The target is an archaeal protein of the L7Ae/L30e/S12e/Gadd45 family, a group that includes many RNA-binding proteins. Its 88 residues are shown here:

Target: MIDLIKEVKDTLKDGKVVLGAEQTTKLMKQGKLNKVFLSSNCKEDVQKDLQKYAKISKVKLVNLSIPNKELGIICKKPFSISMIGVLE

The binder is a minibinder, an 85-residue helical protein. It began as this sequence:

Starting design: MSEIEKLEEISSEEEREAIKILKPYLERIFERIEEVDNEEEVYEIAEEFQDIKEIGVRLGKPGSEVVKKAGQMVTRLLVKKYFGQ

Modelled complex:
């Protein structure tokens, strides 16, 4: 079983990430991401849009078991984070 | 300016040599993108490009860099054709 939270932390340490929905979606549309981590409470309509982009750009979507508030804490940010984009 | 010419402009000399090998495949992809008019074909083009990426990777590091750059171009064009109307 893969420990997804450990994977997120390791990815953050590498530093090749963007945080938040706006930057993640922008770079996904440009084909610049290889993976996106999603908080457990990411809105359904947002997830459906990302799935369409992922089919075009072949980006892996990874659903986490933690909500955006906890993901923000893991990212060491004073705000909630619903998604993390991993740069290609 | 053609998509291939745009790709060449941002590529090193070694990458341009890989582009010469990949050119017939890339031209076909960009031509299909120009003519696409439905969602199913958008996904088919994306799948076809994945096969081209495998060819590019086999050309070594210059080929891998070319298909990474071409992939960004293909993604932007397909997203624009399907979602940017």
């Amino acid at each position: 079983m893969i420990d997804l939270i450990k994977e997120v932390k390791d990815t953050l340490k590498d530093g090749k990430v963007v945080l938040g929905a706006e930057q993640t979606t922008k770079l996904m549309k440009q084909g610049k991401l290889n993976k996106v981590f999603l908080s457990s409470n990411c809105k359904e309509d947002v997830q459906k849009d990302l799935q369409k982009y992922a089919k075009i750009s072949k980006v892996k979507l990874v659903n986490l078991s933690i909500p955006n508030k906890e993901l923000g804490i893991i990212c060491k940010k004073p705000f909630s984070i619903s998604m993390i984009g991993v740069l290609e | 300016m053609s998509e291939i010419e745009k790709l060449e402009e941002i590529s090193s000399e070694e990458e341009r040599e890989a582009i010469k090998i990949l050119k017939p495949y890339l031209e076909r992809i960009f031509e299909r993108i120009e003519e696409v008019d439905n969602e199913e074909e958008v996904y088919e083009i994306a799948e076809e490009f994945q096969d081209i990426k495998e060819i590019g990777v086999r050309l070594g590091k210059p080929g891998s860099e070319v298909v990474k750059k071409a992939g960004q171009m293909v993604t932007r064009l397909l997203v624009k054709k399907y979602f940017g109307q």

Two of the binder's helices, the third and the fourth, lie against the target. The surface they cover is built from two target helices, contributing Met28 to Gln30 and Lys52 to Ser57, plus the loop residues Gly31 to Leu33, Lys58 and Glu88, the last residue of the chain. It is rich in lysines, with Ile56 and Tyr53 offering greasy and aromatic surface between them.

On helix 3 of the binder, Val42, Tyr43 and Ala46 sit against target Ile56, and Tyr43 also reaches Lys55. Glu47 forms a salt bridge with Lys58, which Gln50 touches too. On helix 4, Leu78 and Val79 meet Ile56, with Val79 extending to Lys29 and Tyr53. Phe83 covers Lys52 and Tyr53, Thr75 rests on Gly31 and Ser57, Arg76 on Gln30, and Lys68 on Glu88.

Every structure and every binding outcome below is a computer prediction, not a laboratory measurement. Each step is compared with the parent, meaning the best design so far, and its replacements are carried forward only if the new design is predicted to be better.

## Step 1: E39D, E47R and L78H

In the E39D, E47R, L78H variant, predicted recognition of the target was far poorer than in the parent, which stayed in place. Glu39 had only grazed Lys52, but Glu47 had paired with Lys58 and Leu78 had covered Ile56. The model no longer found a trustworthy placement for the binder. A likely contributor is charge: Arg47 would put a positive group near the positive Lys58. The three replacements came together, so none can be blamed alone.

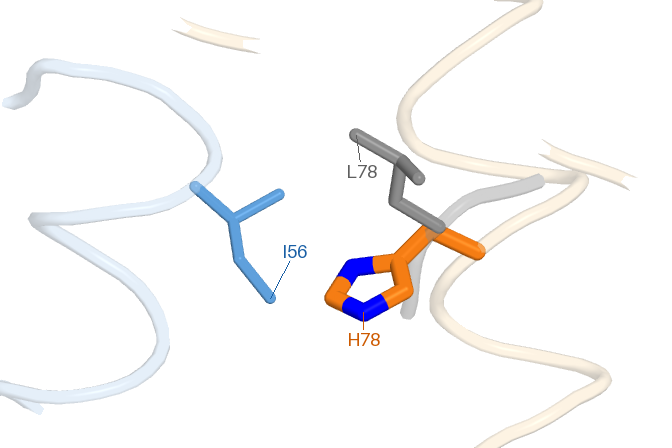
L78H beside target Ile56, with the variant laid onto the earlier design's pose; the old side chain is gray, the new one orange and the target's residues blue. In every panel, a dashed line is a polar contact in that particular model; some don't hold up in repeat predictions, and the text doesn't count them.

## Step 2: V42R, Y43W and A70V

Consider V42R, Y43W and A70V. Relative to the parent, the predicted affinity of this binder was greatly lowered, and the parent was kept. Val42 and Tyr43 had both rested on Ile56, while Ala70 had no steady contact. The variant gave no dependable pose. Arg42 probably suits this spot badly, since it swaps a small greasy side chain for a long charged one beside an isoleucine.

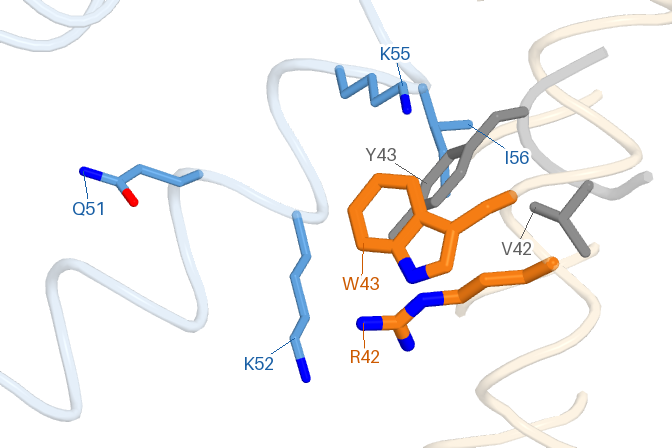
V42R and Y43W, drawn with target residues Gln51, Lys52, Lys55 and Ile56.

## Step 3: Y43W, K68D and Y82W

The complex formed by the target and the binder bearing Y43W, K68D and Y82W was predicted to be much looser than with the parent, which remained the best. Tyr43 had covered Lys55 and Ile56, Lys68 had touched Glu88, and Tyr82 had only brushed Lys52. No reliable arrangement emerged. Asp68 may have hurt by placing a negative charge near the negative Glu88, though the two tryptophans cannot be ruled out.

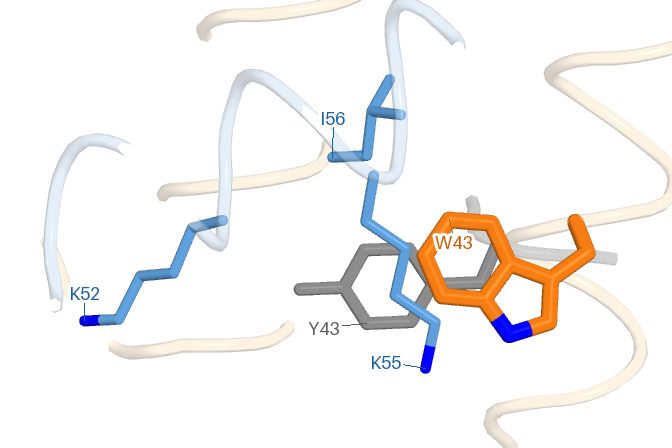
Y43W, drawn with target residues Lys52, Lys55 and Ile56.

## Step 4: Y43R, Q72S and F83Y

In the event of Y43R, Q72S and F83Y, affinity for the target would probably decrease, and by a large margin; the parent stood. Tyr43 had sat on Lys55 and Ile56, Phe83 on Lys52 and Tyr53, and Gln72 had lightly met the loop at Gln30, Gly31 and Lys32. The modelled binder lost any credible placement. Arg43 would bring positive charge towards Lys55, a plausible source of repulsion.

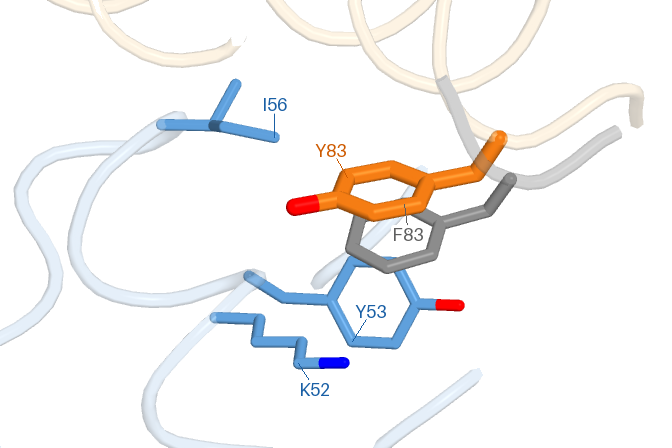
F83Y, drawn with target residues Lys52, Tyr53 and Ile56.

## Step 5: A46G and R76D

Two interface positions, A46G and R76D in the binder: together they were predicted to weaken binding to the target severely, so neither was carried forward. Ala46 had rested against Ile56 from helix 3, and Arg76 had lain on Gln30 from helix 4. Afterwards the binding pose could not be trusted. Glycine removes the small greasy contact and tends to loosen helices, which may have mattered, but R76D could equally be responsible.

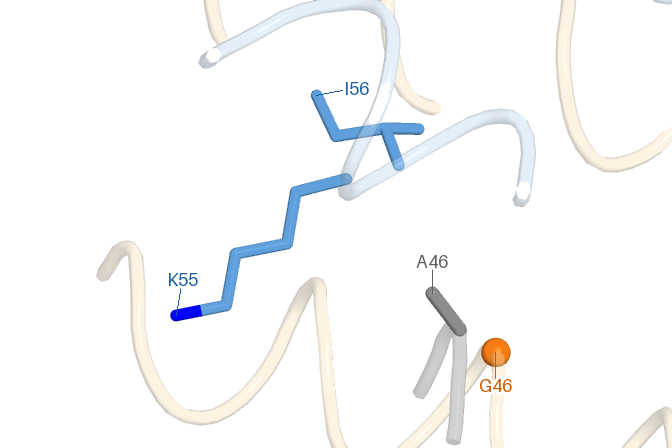
A46G, drawn with target residues Lys55 and Ile56.

## Step 6: V42Q and E47L

If I had to sum up the prediction for V42Q plus E47L in a word, it'd be worse, and far worse at that. The parent was retained. Val42 had contacted Ile56, and Glu47 had held its salt bridge with Lys58. The variant had no convincing pose. Leucine carries no charge to pair with a lysine, and glutamine is more polar than the valine it replaced, so both replacements plausibly gave something up.

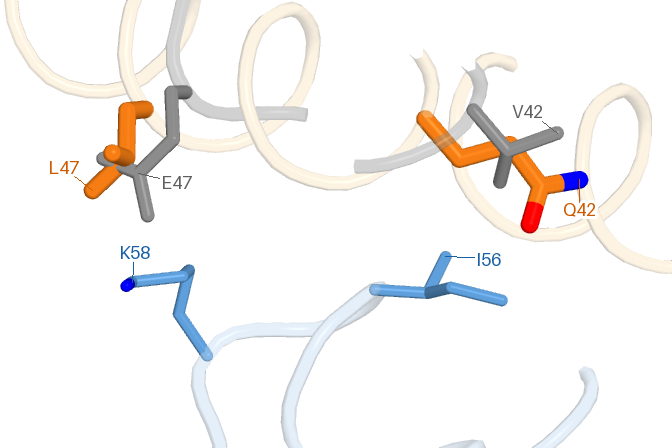
V42Q and E47L, drawn with target residues Ile56 and Lys58.

## Step 7: E9M, Y25E and G71K

In the E9M, Y25E, G71K variant, recognition of the target was predicted to be improved over the parent, and this design became the new parent. Residues 9 and 25 touched nothing on the target before or after. Gly71 had also been idle, but Lys71 contacted Gly31, formed a salt bridge with Glu88 and hydrogen-bonded to the backbone of Leu33 and Ser57. Elsewhere, the binder's Lys53 gained a salt bridge with Glu88, and Thr75 reached Lys29. Opposite charge at Glu88 is the likeliest reason, though the replacements were not tested apart.

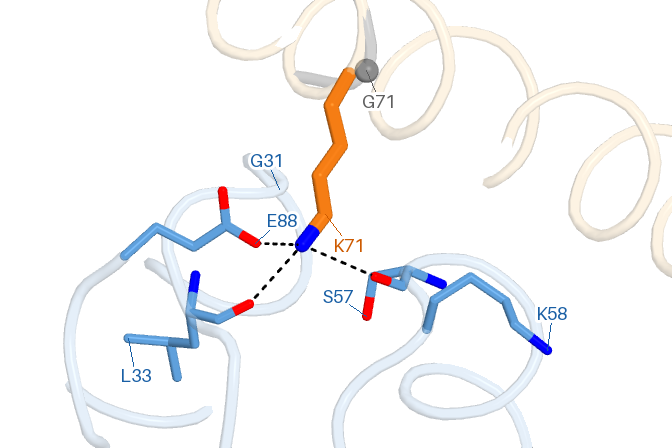
G71K, drawn with target residues Gly31, Leu33, Ser57, Lys58 and Glu88.

## Step 8: E47Y, K71D and T75Q

Consider E47Y, K71D and T75Q. Relative to the parent, predicted affinity was greatly lowered, and the parent was unchanged. At stake were Glu47's pairing with Lys58, Lys71's bonds around Glu88, and Thr75's contacts with Lys29, Gln30, Gly31 and Ser57. The model offered no pose worth reading. Asp71 would set a negative charge against Glu88 where a positive one had been, a probable penalty.

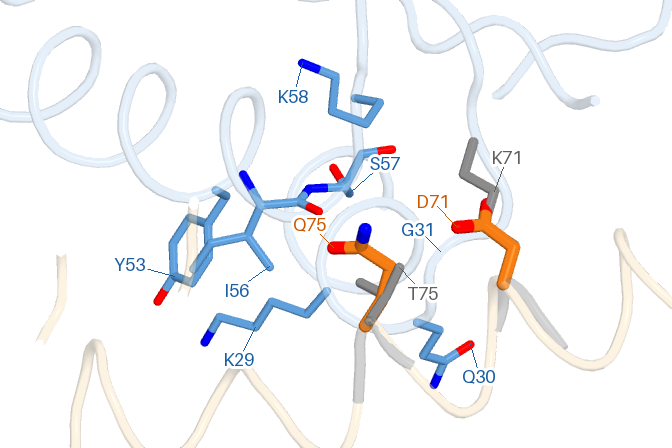
E47Y is not drawn; K71D and T75Q appear with target residues Lys29, Gln30, Gly31, Tyr53, Ile56, Ser57 and Lys58, with the variant laid onto the earlier design's pose.

## Step 9: Y43M and Q72I

The complex formed by the target and the binder bearing Y43M and Q72I was expected to be much looser than with the parent, which kept its place. Here the pose was readable. Met43 still covered Lys55 and Ile56, and Ile72 still touched Lys32. The losses lay nearby on helix 4: Thr75 and Val79 both let go of Lys29, and Arg76 let go of Gln30. Why these replacements had that effect is not clear from the contacts.

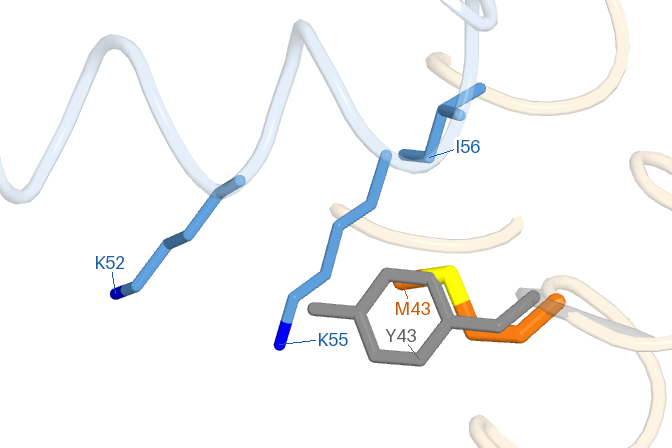
Y43M, drawn with target residues Lys52, Lys55 and Ile56.

## Step 10: K71L, L78I and F83H

In the event of K71L, L78I and F83H, affinity for the target would probably decrease, again by a large margin, so the parent stayed. Lys71 had bonded to Glu88 and the nearby backbone, Leu78 had met Ile56, and Phe83 had covered Tyr53. The variant produced no trustworthy pose. Leu71 cannot form a salt bridge, which probably cost something at Glu88, but the other two replacements also changed contact residues.

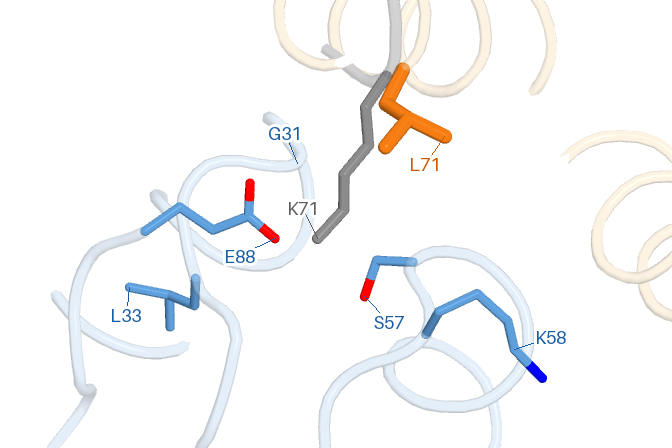
K71L, drawn with target residues Gly31, Leu33, Ser57, Lys58 and Glu88, with the variant laid onto the earlier design's pose.

## Step 11: K53R and K71M

Both facing Glu88, K53R and K71M in the binder: the pair was predicted to weaken binding to the target greatly, and the parent held. Arg53 made no steady contact, where Lys53 had formed a salt bridge. Met71 moved to Ser57 and Lys58, giving up its own salt bridge and hydrogen bonds, and Thr75 lost Lys29. Glu88 was thus left without either charged partner, the likeliest reason for the drop.

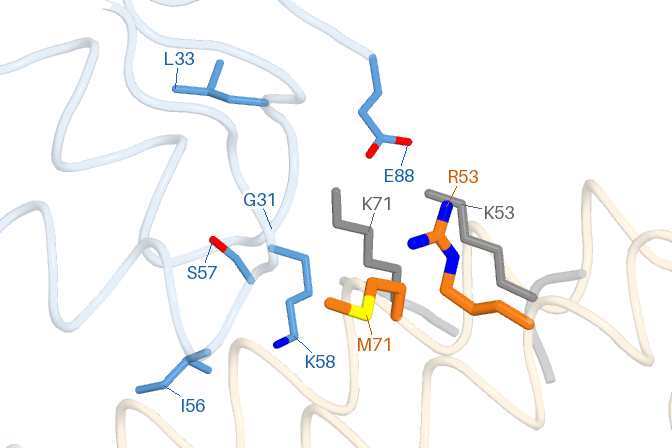
K53R and K71M, drawn with target residues Gly31, Leu33, Ile56, Ser57, Lys58 and Glu88.

## Step 12: Y43F, L78K and F83L

If I had to sum up the prediction for Y43F, L78K and F83L in a word, it'd be worse, by a wide margin. The parent remained. Tyr43 had covered Lys55 and Ile56, Leu78 had met Ile56, and Phe83 had sat on Tyr53. No dependable placement came out. Lys78 puts a charge where a greasy side chain had faced Ile56, a probable handicap; the share of the other two is unknown.

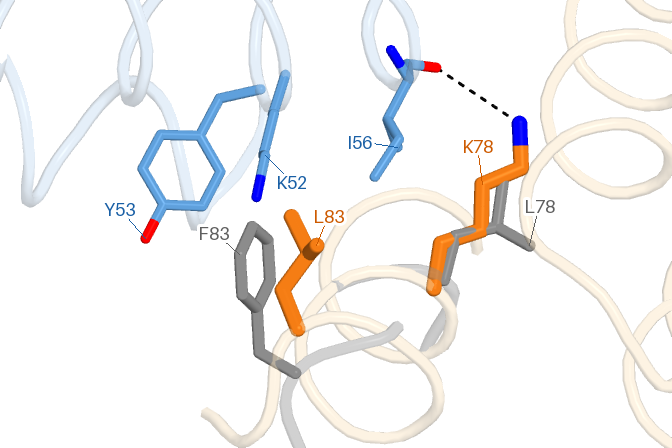
L78K and F83L, drawn with target residues Lys52, Tyr53 and Ile56.

## Step 13: E47P and F83H

In the E47P, F83H variant, predicted recognition of the target was far poorer than in the parent, which was kept. Glu47 had paired with Lys58 and Phe83 had rested on Tyr53. The model could not place this binder with confidence. Proline commonly disrupts helices and cannot pair with a lysine, so E47P is a natural suspect, but F83H was changed alongside it.

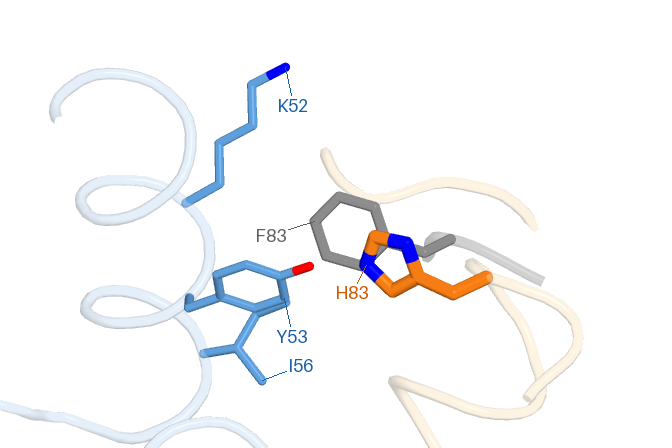
F83H, drawn with target residues Lys52, Tyr53 and Ile56, with the variant laid onto the earlier design's pose.

## Step 14: Q72W and F83Y

Consider Q72W and F83Y. Relative to the parent, predicted affinity was plainly lowered, and the parent stood. Trp72 still touched Lys32, as Gln72 had. Tyr83 exchanged its contact with Tyr53 for one with Ile56. The added hydroxyl makes residue 83 more polar, which may suit this greasy patch less well, but the bulky Trp72 might also have contributed.

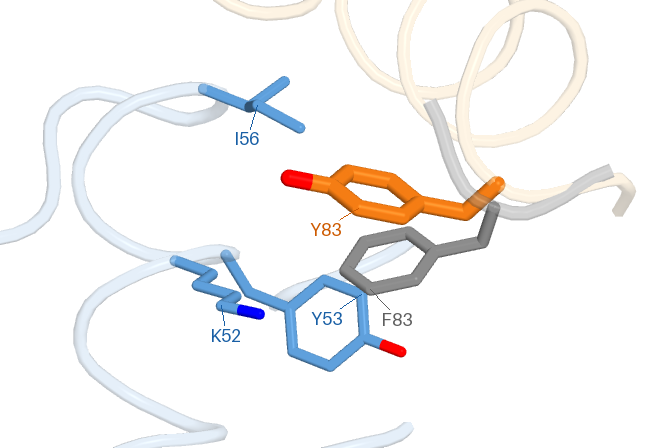
F83Y, drawn with target residues Lys52, Tyr53 and Ile56.

## Step 15: V42A and V79F

The complex formed by the target and the binder bearing V42A and V79F was predicted to be tighter than with the parent, and both replacements were carried forward. Ala42 only grazed Ile56, where Val42 had sat firmly. Phe79 kept all of valine's partners: Lys29, Tyr53 and Ile56. A larger aromatic side chain can offer more surface to them, which probably outweighed the smaller residue at 42, though the two were not separated.

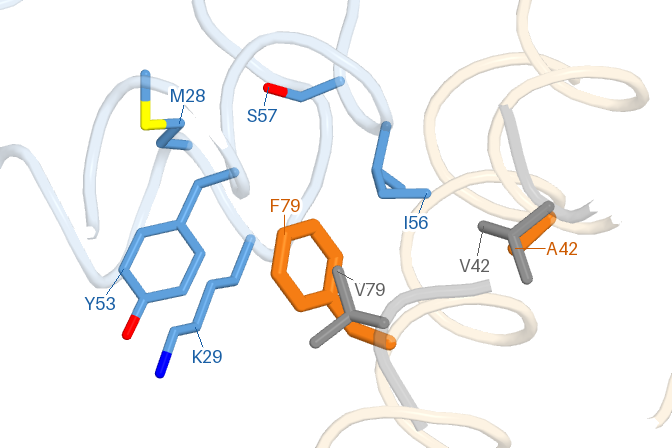
V42A and V79F, drawn with target residues Met28, Lys29, Tyr53, Ile56 and Ser57.

## Step 16: E41S and E44R

In the event of E41S and E44R, affinity for the target would probably stay put, so the parent was retained. Neither position had a steady contact before or after, even though Arg44 reversed a charge. The one recorded change was Phe83 losing Tyr53. The near-equal result fits two residues that lie away from the interface.

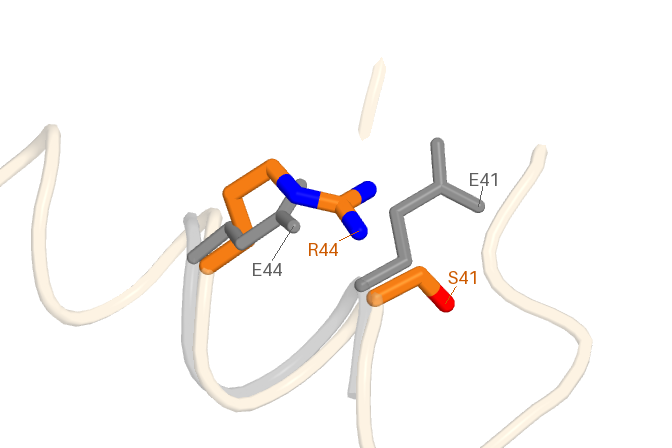
E41S and E44R, with no target residue close enough to be drawn.

## Step 17: K68R and Q72Y

Beside the target's loops, K68R and Q72Y in the binder: together they were predicted to weaken binding to the target greatly, and the parent stayed. Tyr72 kept Lys32 and added Gly31, and Phe83 gained Ile56. Against that, Arg68 lost its light touch on Glu88, Lys71 lost its hydrogen bonds to the backbone of Leu33 and Ser57, and Thr75 lost Lys29. The bulkier Tyr72 may have disturbed its neighbors, an inference the contacts allow but do not prove.

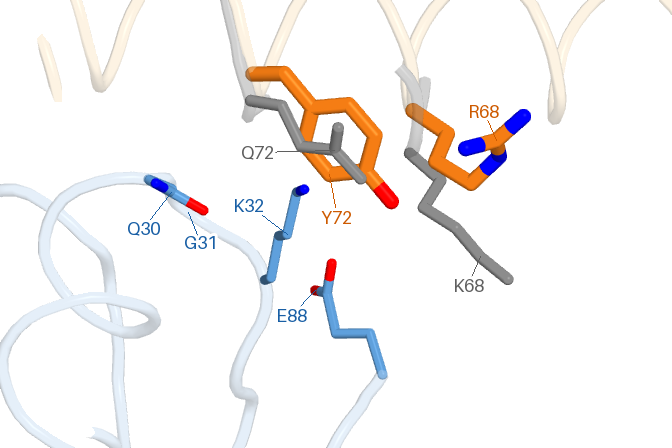
K68R and Q72Y, drawn with target residues Gln30, Gly31, Lys32 and Glu88.

## Step 18: M9L and Y82V

If I had to sum up the prediction for M9L and Y82V in a word, it'd be better, and the design became the parent. Neither residue touched the target steadily before or after. Instead, Ala42 and Phe83 both gained contact with Ile56. Any benefit was therefore probably indirect, and the contacts do not show how it arose.

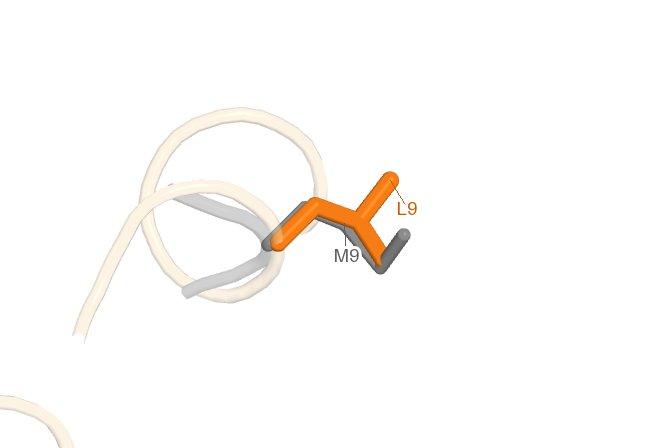
M9L, with no target residue close enough to be drawn.

## The final design

That last variant was the overall best, predicted to be far better than the starting design, with a confidently modelled interface. It carries E9L, Y25E, V42A, G71K, V79F and Y82V.

Final design: MSEIEKLELISSEEEREAIKILKPELERIFERIEEVDNEEEAYEIAEEFQDIKEIGVRLGKPGSEVVKKAKQMVTRLLFKKVFGQ

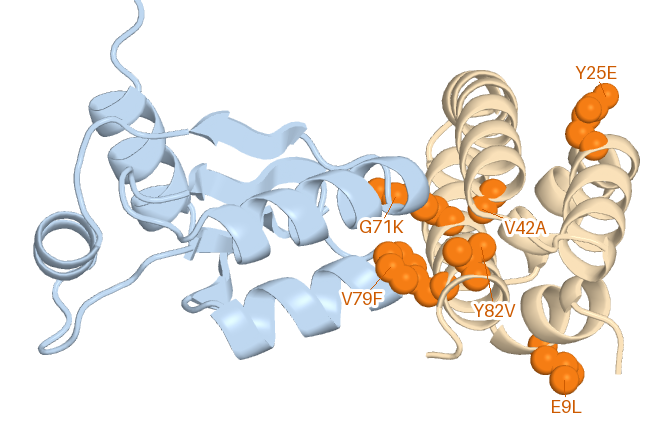
The whole final complex, with the target pale blue, the binder pale orange, and the side chains that differ from the start shown as orange spheres.

## What this target wants from a binder

The predictions favor a greasy center around target Ile56 and Tyr53. Ala42, Ala46, Leu78, Phe79 and Phe83 supply it in the final design, with Tyr43 spanning Ile56 and Lys55. At 42, small and nonpolar fared best, while arginine and glutamine appeared only in much weaker designs. Every change tried at 43, 78 and 83 came in a losing combination, so keeping tyrosine, leucine and phenylalanine there is the cautious choice.

Around that center, charge should complement the target. Glu47 pairs with Lys58, and Glu39 with Lys52 in the final model. Lys53 and Lys71 pair with Glu88, and Lys68 hydrogen-bonds to its backbone. Lysine at 71 has the best support: it arrived with a gain, and aspartate, leucine and methionine there all accompanied large losses. Acidic residues facing Glu88, or basic ones facing the target's lysines, look like poor bets.

Along the target's loop, Gln72, Thr75 and Arg76 are best left alone: bulky, greasy or smaller replacements at 72 all sat in weaker designs, as did T75Q and R76D. Away from the interface there is more freedom, as E41S and E44R suggest, though M9L and Y82V hint that distant residues can still matter. Because the replacements were always made in groups, these are leanings rather than proven rules for single residues.